The starting design was a nanobody (VHH) modelled against a bacterial protein of the DsrE/DsrF-like family.

Target sequence: MTTKPKDGVFIHVSRGAESAQRVLMALTLAEKMSENKDVLLFFDIKGVEVPLKDAESIELKSFESSQTLLTRLIEKGVSICICPMCLKAADLTPESLLPGVRLAEKEAFFEFTQGRILSLDY

Starting nanobody: EVQLVESGGGLVQPGRSLTLSCAASGFTFSIDYMGWYRQAPGKQRELVAAIVRKTPVYADSVKGRFTISRDNAKNSIYLQMNSLRPEDTALYYCAARNPKGNYKLYWGQGTQVTVSS

Here is the predicted structure of the unmutated complex.
């Protein structure tokens, strides 16, 4: 008897506040998918501005705010990681990240992609 | 082979207390997230309490009544549940994440808590 890996969902966010609905949709979907799937939420490029301690909350009618969504994702243990090179390029350090957000690590990505993976890019 | 084993559930009267325990094994390094969730029949699993790194967080419905604590030496977390109410009736699950593993959240099998007169 063996257990198969759960299906994984990789949600990539490369946009920030300039694309509010894309960001909020990605966060909303990450939470919904985390109910039954392993979810990895990954921020790079302009997305590095989103999961920061001092980021302004992204607001859009009919959506919960990014601050609310990120808080719940972190509390639920959803894995959230950020591109180290992109963070450095933005002159930010890991201390700028919300508690619970991690730098992306190659080996962990490799391990996450075992099994079937749904990849969603925003 | 990560395993999480919950214990301490049972049948109790409203207003009474229970302590749940969750023992983790198979982790080769420290855990950066441990939490308690619950699922009532016909409802979605919901967060009850968690420790994110060193900071405890609580669902609004249990704040002030439940206390989460951690014993790193035993790789265990506890949920002290005081002033139990019938709406706290649920299957309670322990969850944990390995910071250097595969980014996945591991789950226990659950322990039943029933609050009834």
């Amino acid at each position: 008897m063996t257990t198969k890996p759960k299906d994984g969902v990789f949600i990539h966010v490369s946009r920030g506040a300039e694309s509010a609905q894309r960001v909020l949709m990605a966060l909303t979907l990450a939470e919904k998918m985390s109910e039954n799937k392993d979810v990895l939420l990954f921020f790079d490029i302009k997305g590095v501005e989103v999961p920061l301690k001092d980021a302004e909350s992204i607001e859009l009618k009919s959506f919960e705010s990014s601050q609310t969504l990120l808080t719940r994702l972190i509390e639920k243990g959803v894995s959230i990681c950020i591109c180290p090179m992109c963070l450095k390029a933005a002159d930010l350090t890991p201390e700028s990240l919300l508690p619970g957000v991690r730098l992306a690590e190659k080996e962990a990505f490799f391990e996450f992609t075992q099994g079937r993976i749904l990849s969603l890019d925003y | 082979e990560v395993q999480l084993v919950e214990s301490g559930g049972g049948l109790v009267q409203p207003g009474r207390s229970l302590t749940l325990s969750c023992a983790a094994s198979g982790f080769t390094f420290s855990i950066d997230y441990m939490g308690w969730y619950r699922q009532a029949p016909g409802k979605q699993r919901e967060l009850v309490a968690a420790i994110v790194r060193k900071t405890p967080v609580y669902a609004d419905s249990v704040k002030g009544r439940f206390t989460i604590s951690r014993d790193n030496a035993k790789n265990s977390i506890y949920l002290q549940m005081n002033s139990l109410r019938p709406e706290d009736t649920a299957l309670y699950y322990c969850a944990a994440r390995n910071p250097k593993g595969n980014y996945k959240l591991y789950w226990g099998q659950g322990t039943q808590v029933t609050v009834s007169s």

Residues are numbered sequentially along each chain, not by an antibody scheme. All structures, and every judgment of whether a mutation strengthened, weakened or preserved binding, were computed rather than measured.

Much of the nanobody gathered around the end of a target helix. Its CDR1 residue Tyr33 lay against target Glu75, Lys76 and Gly77 and hydrogen-bonded to the Glu75 backbone, while framework Tyr37 bonded to the Lys76 backbone. Binder Leu47 and Val57 rested on target Glu75, and binder Val52 on target Ile74.

CDR3 covered the neighbouring surface. Its Arg97 bonded to the loop after that helix, and its Tyr103 sat among largely hydrophobic strand and helix residues. Binder Asn102 touched target Glu111, and binder Lys104 formed a salt bridge with target Asp38. This design was the first baseline.

## Design 1: R97K

With R97K in CDR3, predicted affinity fell. Binder Arg97 had hydrogen-bonded to the backbone of target Gly77 and Val78, whereas the lysine variant could not be placed reliably on the target. Lysine keeps the charge but lacks the broad guanidinium group that can span neighbouring carbonyls, so charge alone was probably insufficient.

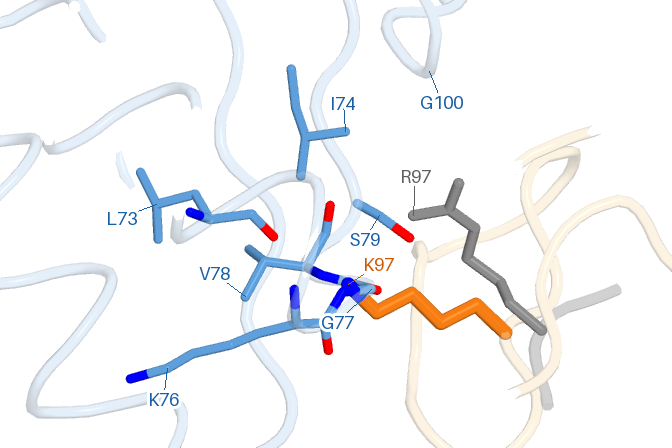
R97K overlaid on the earlier pose near target Gly77, Val78 and Ser79, with the old side chain gray, the new one orange and target residues blue. Dashes in these pictures mark polar contacts in a single prediction; the text counts only contacts that most of the models share.

## Design 2: R97Y

The mutation R97Y scored below the baseline. No dependable binding mode emerged to show what, if anything, replaced arginine's bonds to target Gly77 and Val78. A tyrosine hydroxyl would be unlikely to reproduce them, and the binder kept Arg97.

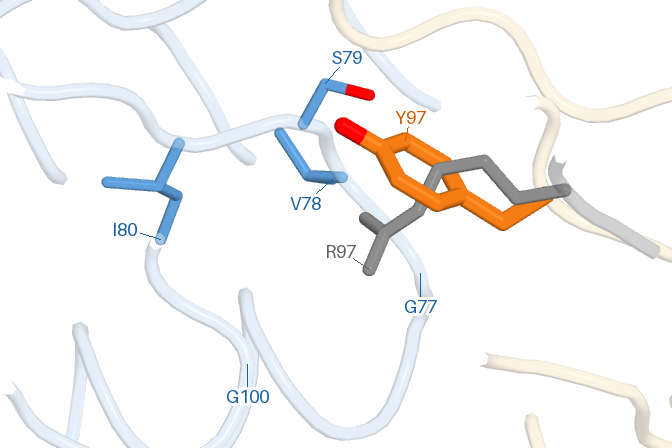
R97Y superimposed on the earlier pose, beside target Gly77, Val78 and Ser79.

## Design 3: Y103F

Computed binding went down with Y103F in CDR3. The tyrosine had nestled against target Leu40, Ser79, Ala108, Phe109 and Phe112, bonding through its backbone to Ser79 and through its side chain to the backbone of target Glu105. Phenylalanine lacks only the hydroxyl, yet the variant had no convincing pose, which suggested that this group anchored the ring.

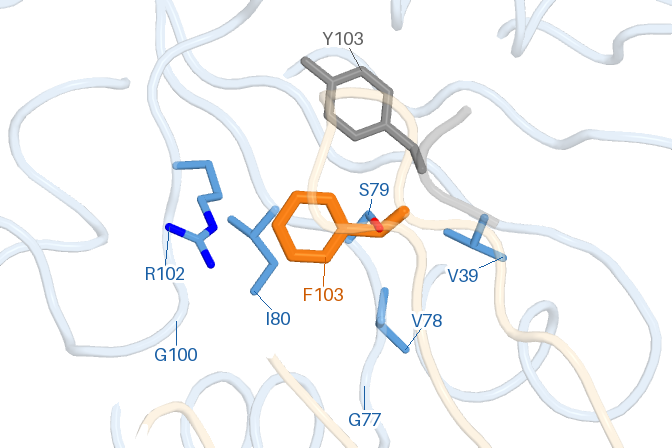
Y103F laid onto the earlier pose, with target Val39, Ser79 and Arg102.

## Design 4: Y103L

Y103L was predicted to impair binding. Leucine is hydrophobic, but it offers neither a flat ring for the patch around target Leu40 and Phe112 nor a hydroxyl for the Glu105 backbone. Either loss could have mattered, although the modelled complex was too uncertain to tell.

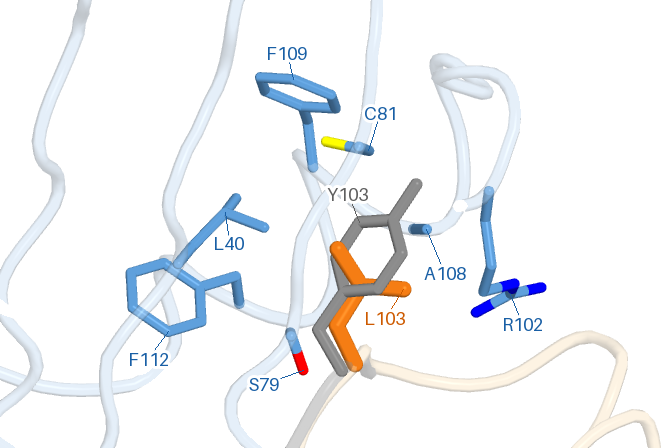
Y103L among target Leu40, Ala108, Phe109 and Phe112.

## Design 5: R53D

Predicted affinity rose sharply with R53D in CDR2. Binder Arg53 had only grazed target Gly100. Aspartate lay against target Pro99, hydrogen-bonded to the Gly100 backbone and formed a salt bridge with target Arg102.

The charge reversal probably helped by replacing a nearly idle positive side chain with one that complemented the arginine in this target loop. The design became the baseline.

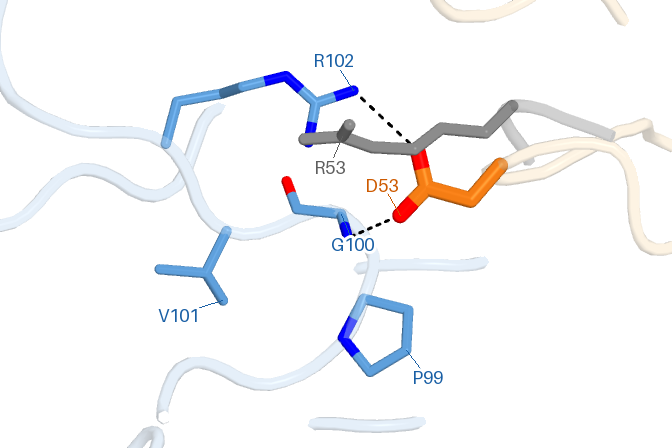
R53D beside target Pro99, Gly100 and Arg102.

## Design 6: D32Y

D32Y, in CDR1, scored far below the new baseline. Binder Asp32 had also leaned on target Arg102 and formed a salt bridge with it, and with tyrosine the nanobody found no trustworthy placement. Losing the charge, adding a bulky ring, or both could have been responsible.

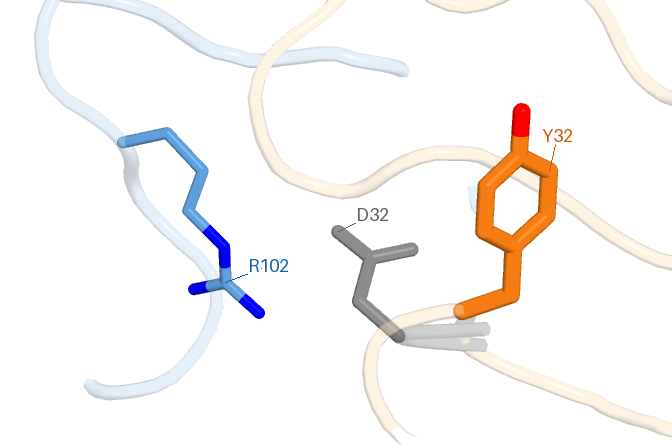
D32Y overlaid on the earlier pose, next to target Arg102.

## Design 7: K104R

With K104R in CDR3, computed binding went up. Arginine preserved what lysine had done in the baseline: the salt bridge to target Asp38, the packing against Asp38 and Phe112, and a hydrogen bond to the backbone of target Lys6. It added bonds to the backbone of target Phe112 and Gln114.

The extra donors of the guanidinium group apparently let it reach more carbonyls without giving up the charge pair. Arg104 joined Asp53 in the baseline.

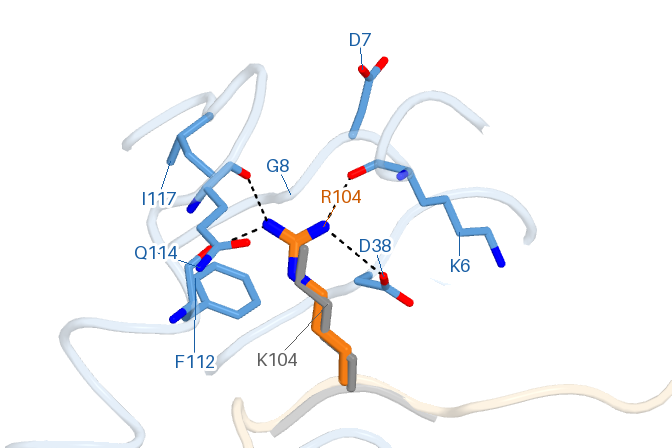
K104R with target Lys6, Asp38, Phe112 and Gln114.

## Design 8: Y33F

Y33F in CDR1 lowered predicted affinity. The ring still met target Lys76 and Gly77, but both the hydrogen bond and the packing with target Glu75 disappeared. Binder Tyr37 also lost its packing on target Lys76, as did binder Leu47 on Glu75. The hydroxyl may therefore have helped seat this whole face of the nanobody against the helix.

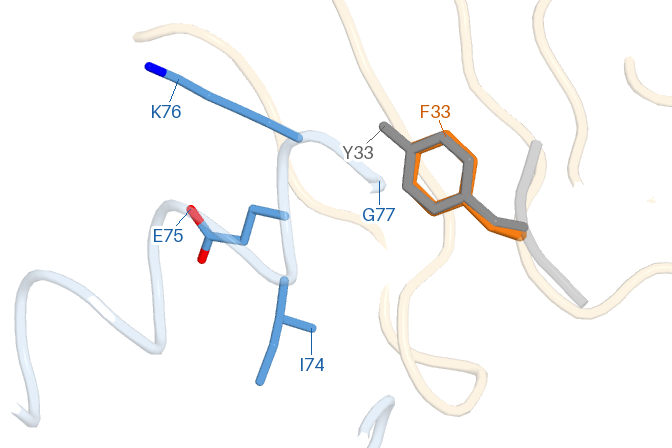
Y33F against target Glu75, Lys76 and Gly77.

## Design 9: R97Y

R97Y, now made alongside Asp53 and Arg104, left computed binding about level with the baseline. Here binder Arg97 had bonded to the backbone of target Gly77 and Val78 and had both bonded to and rested on target Ser79, but it lay close to the like charge of target Arg102. Tyrosine exchanged all of this for packing against Arg102.

The new contact and relief from repulsion may have offset the lost bonds. The same mutation had scored below the starting design, so its effect depended on the rest of the interface. It was not carried forward.

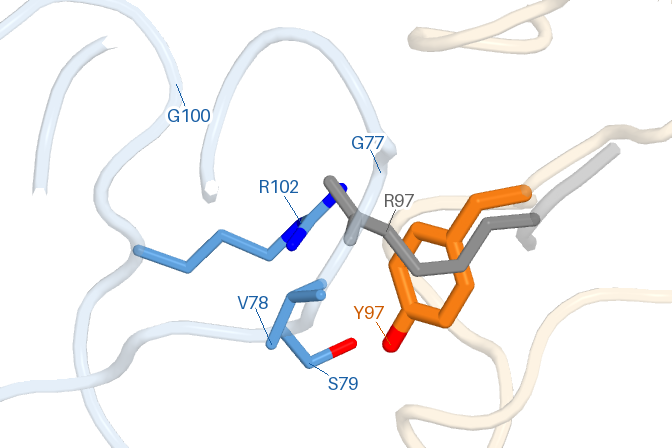
R97Y near target Gly77, Ser79 and Arg102.

## Design 10: R97E

Predicted affinity fell steeply with R97E. An acid might seem a good neighbour for target Arg102, but the variant yielded no reliable complex. Glutamate cannot donate hydrogen bonds to the carbonyls of target Gly77 and Val78, and its charge was probably unwelcome beside them.

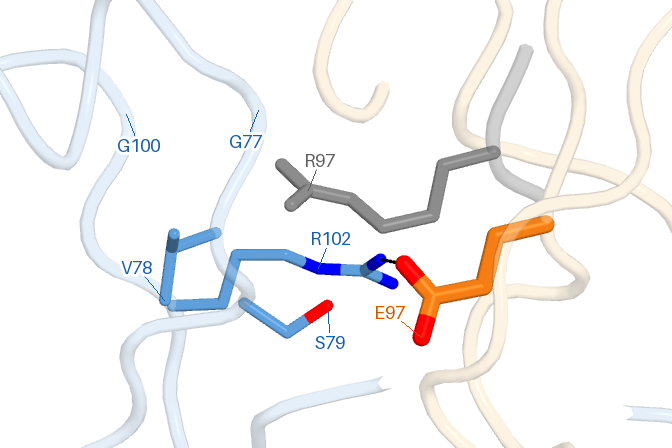
R97E with target Gly77, Val78 and Arg102.

## Design 11: Y103R

Y103R was predicted to impair binding severely. In this baseline, binder Tyr103 touched target Cys81 as well as its original partners, while the arginine variant could not be positioned with confidence. A flexible, charged side chain was presumably a poor match for a site lined by target Leu40, Phe109 and Phe112.

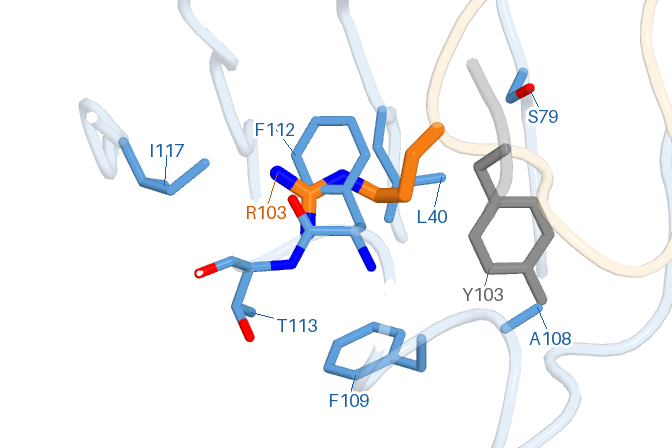
Y103R superimposed on the earlier pose, among target Leu40, Phe109 and Phe112.

## Design 12: R97S

Computed binding went down with R97S. Serine made only glancing contact with target Gly77, where arginine had bonded to Gly77, Val78 and Ser79. Although serine can donate a hydrogen bond, it seemed too short to reach those partners or to offer packing in their place.

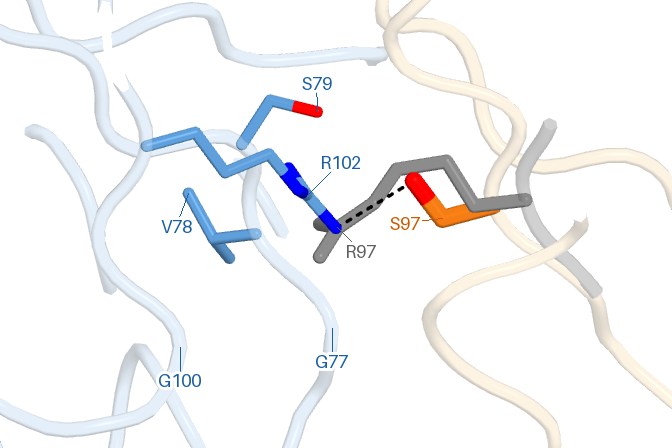
R97S beside target Gly77, Val78 and Ser79.

## Design 13: D32P

The D32P design scored below the baseline. The salt bridge from binder Asp32 to target Arg102 was gone, and proline scarcely reached that residue. Proline may also have constrained CDR1, but the decline with both tyrosine and proline pointed to the missing negative charge as a shared cause.

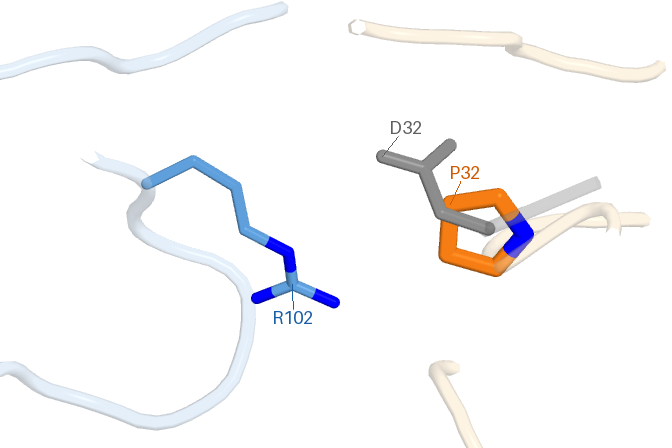
D32P next to target Arg102.

## Design 14: R97W

With R97W, predicted affinity fell. Tryptophan kept a bond to the backbone of target Gly77 and lay against Gly77 and Arg102, but gave up the bonds to Val78 and Ser79. Elsewhere, binder Tyr103 gained a bond to the backbone of target Leu103. The contacts did not explain why tryptophan fared worse than tyrosine had on the same baseline.

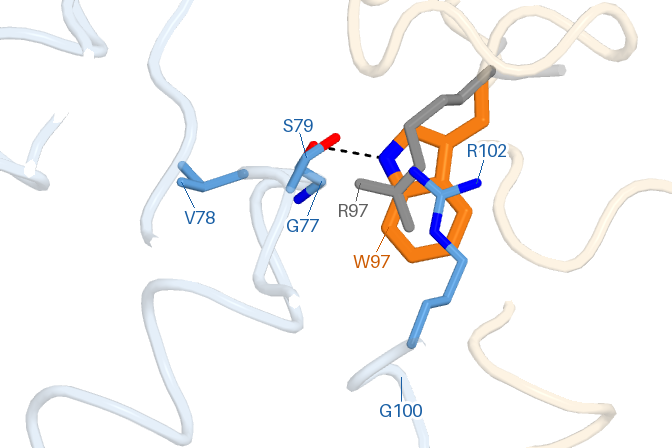
R97W with target Gly77, Ser79 and Arg102.

## Design 15: G101T

G101T in CDR3 was predicted to improve binding. Glycine had merely brushed target Ala108 and Glu111. Threonine settled against target Glu107, while the adjacent binder residue Asn102 lost its contact with Glu111.

The gain could have come from the new packing, or from a less flexible loop once glycine was replaced. Thr101 was carried into the baseline with Asp53 and Arg104.

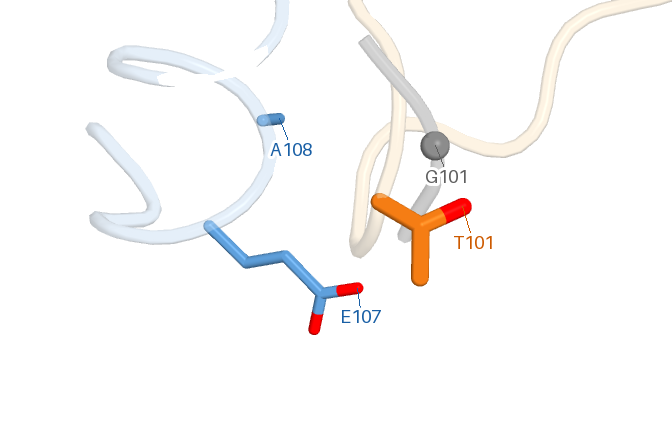
G101T beside target Glu107 and Ala108.

## Design 16: Y103R

Made on the baseline containing Thr101, Y103R sent computed binding far down. This time a pose could be examined. Arginine touched target Ser79 and Cys81 and bonded to the backbone of target Leu103, but lost tyrosine's packing on Leu40, Ala108, Phe109 and Phe112 and its bonds to Ser79 and Glu105.

Binder Thr101 also left target Glu107, and binder Asn102 returned to target Glu111. The tyrosine thus appeared both to cover the hydrophobic patch and to position its CDR3 neighbours.

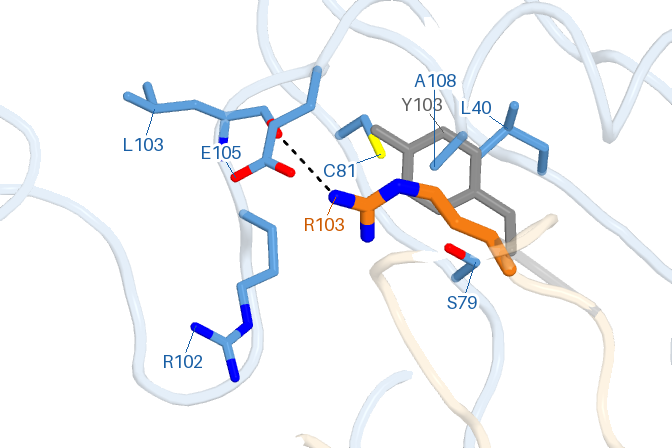
Y103R near target Ser79, Cys81 and Leu103.

## Design 17: T101M

Predicted affinity was essentially unchanged by T101M. Methionine lost the packing against target Glu107 and only skimmed Ala108 and Glu111, much as glycine had. The Glu107 contact was therefore unlikely to be the whole reason for threonine's advantage over glycine, whereas reduced loop flexibility would fit both replacements. The baseline kept Thr101.

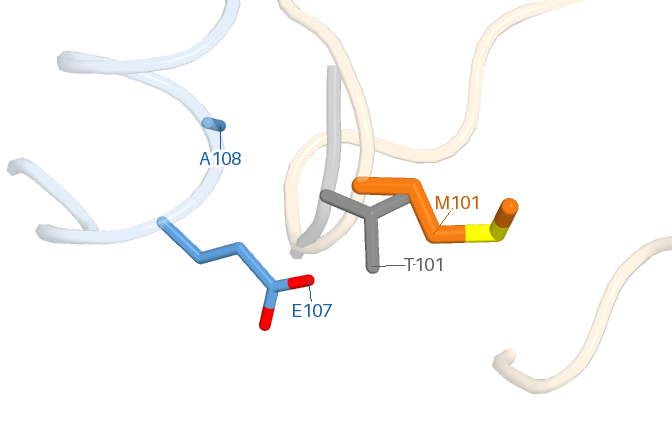
T101M with target Glu107 and Ala108.

## Design 18: R97L

R97L scored far below the baseline. Leucine has no side-chain donor to replace arginine's bonds to target Gly77, Val78 and Ser79, and it probably could not mimic the packing of a tyrosine ring on target Arg102. No credible pose was available to test that reading.

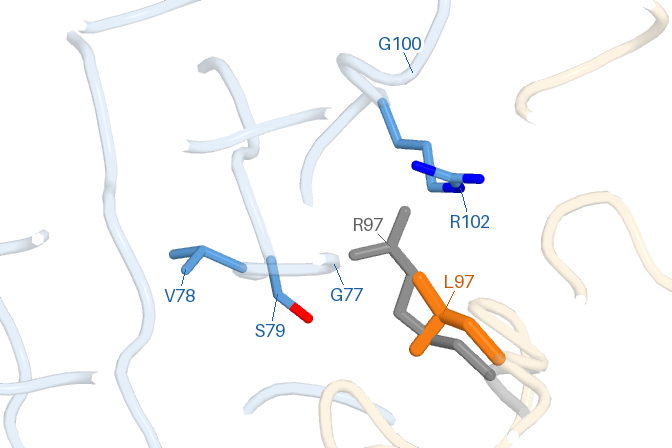
R97L near target Gly77, Val78, Ser79 and Arg102.

## The final design and the target's preferences

The best design overall was Design 15, which combined R53D, G101T and K104R. Its predicted binding was far above that of the starting design, and its interface was modelled with confidence.

Final nanobody: EVQLVESGGGLVQPGRSLTLSCAASGFTFSIDYMGWYRQAPGKQRELVAAIVDKTPVYADSVKGRFTISRDNAKNSIYLQMNSLRPEDTALYYCAARNPKTNYRLYWGQGTQVTVSS

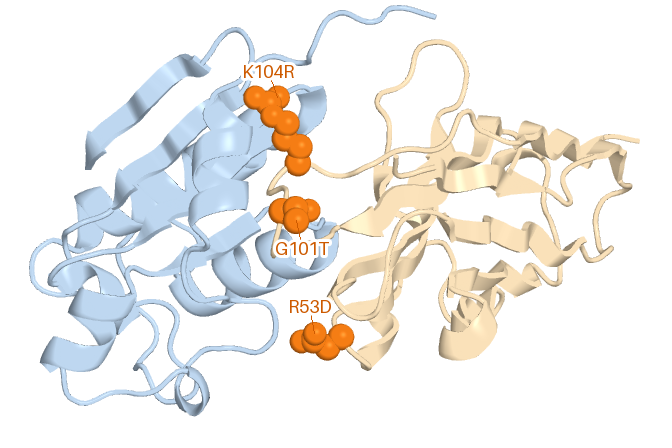
The final complex, with the target pale blue, the binder pale orange and the side chains changed by R53D, G101T and K104R as orange spheres.

The predictions favored tyrosine at binder positions 103 and 33. The first covered the hydrophobic patch around target Leu40, Phe109 and Phe112, and the second lay on the helix end at target Glu75, alongside binder Tyr37, Leu47 and Val57. Each paired ring packing with a hydrogen bond to the target backbone, and even phenylalanine scored lower.

They also favored aspartate at binder positions 32 and 53, both facing target Arg102, and arginine at position 104, where it paired with target Asp38 and bonded to nearby backbone. Arginine suited binder position 97, beside the backbone of target Gly77 and Val78. Only tyrosine matched it, and only on a baseline containing Asp53 and Arg104. Binder position 101 was more permissive, with threonine preferred to glycine and methionine about as good as threonine.

By these predictions, a binder should avoid arginine at position 53, loss of the acid at 32, and leucine or arginine at 103. At position 97, lysine, serine and tryptophan were all unfavorable, and glutamate and leucine strongly so.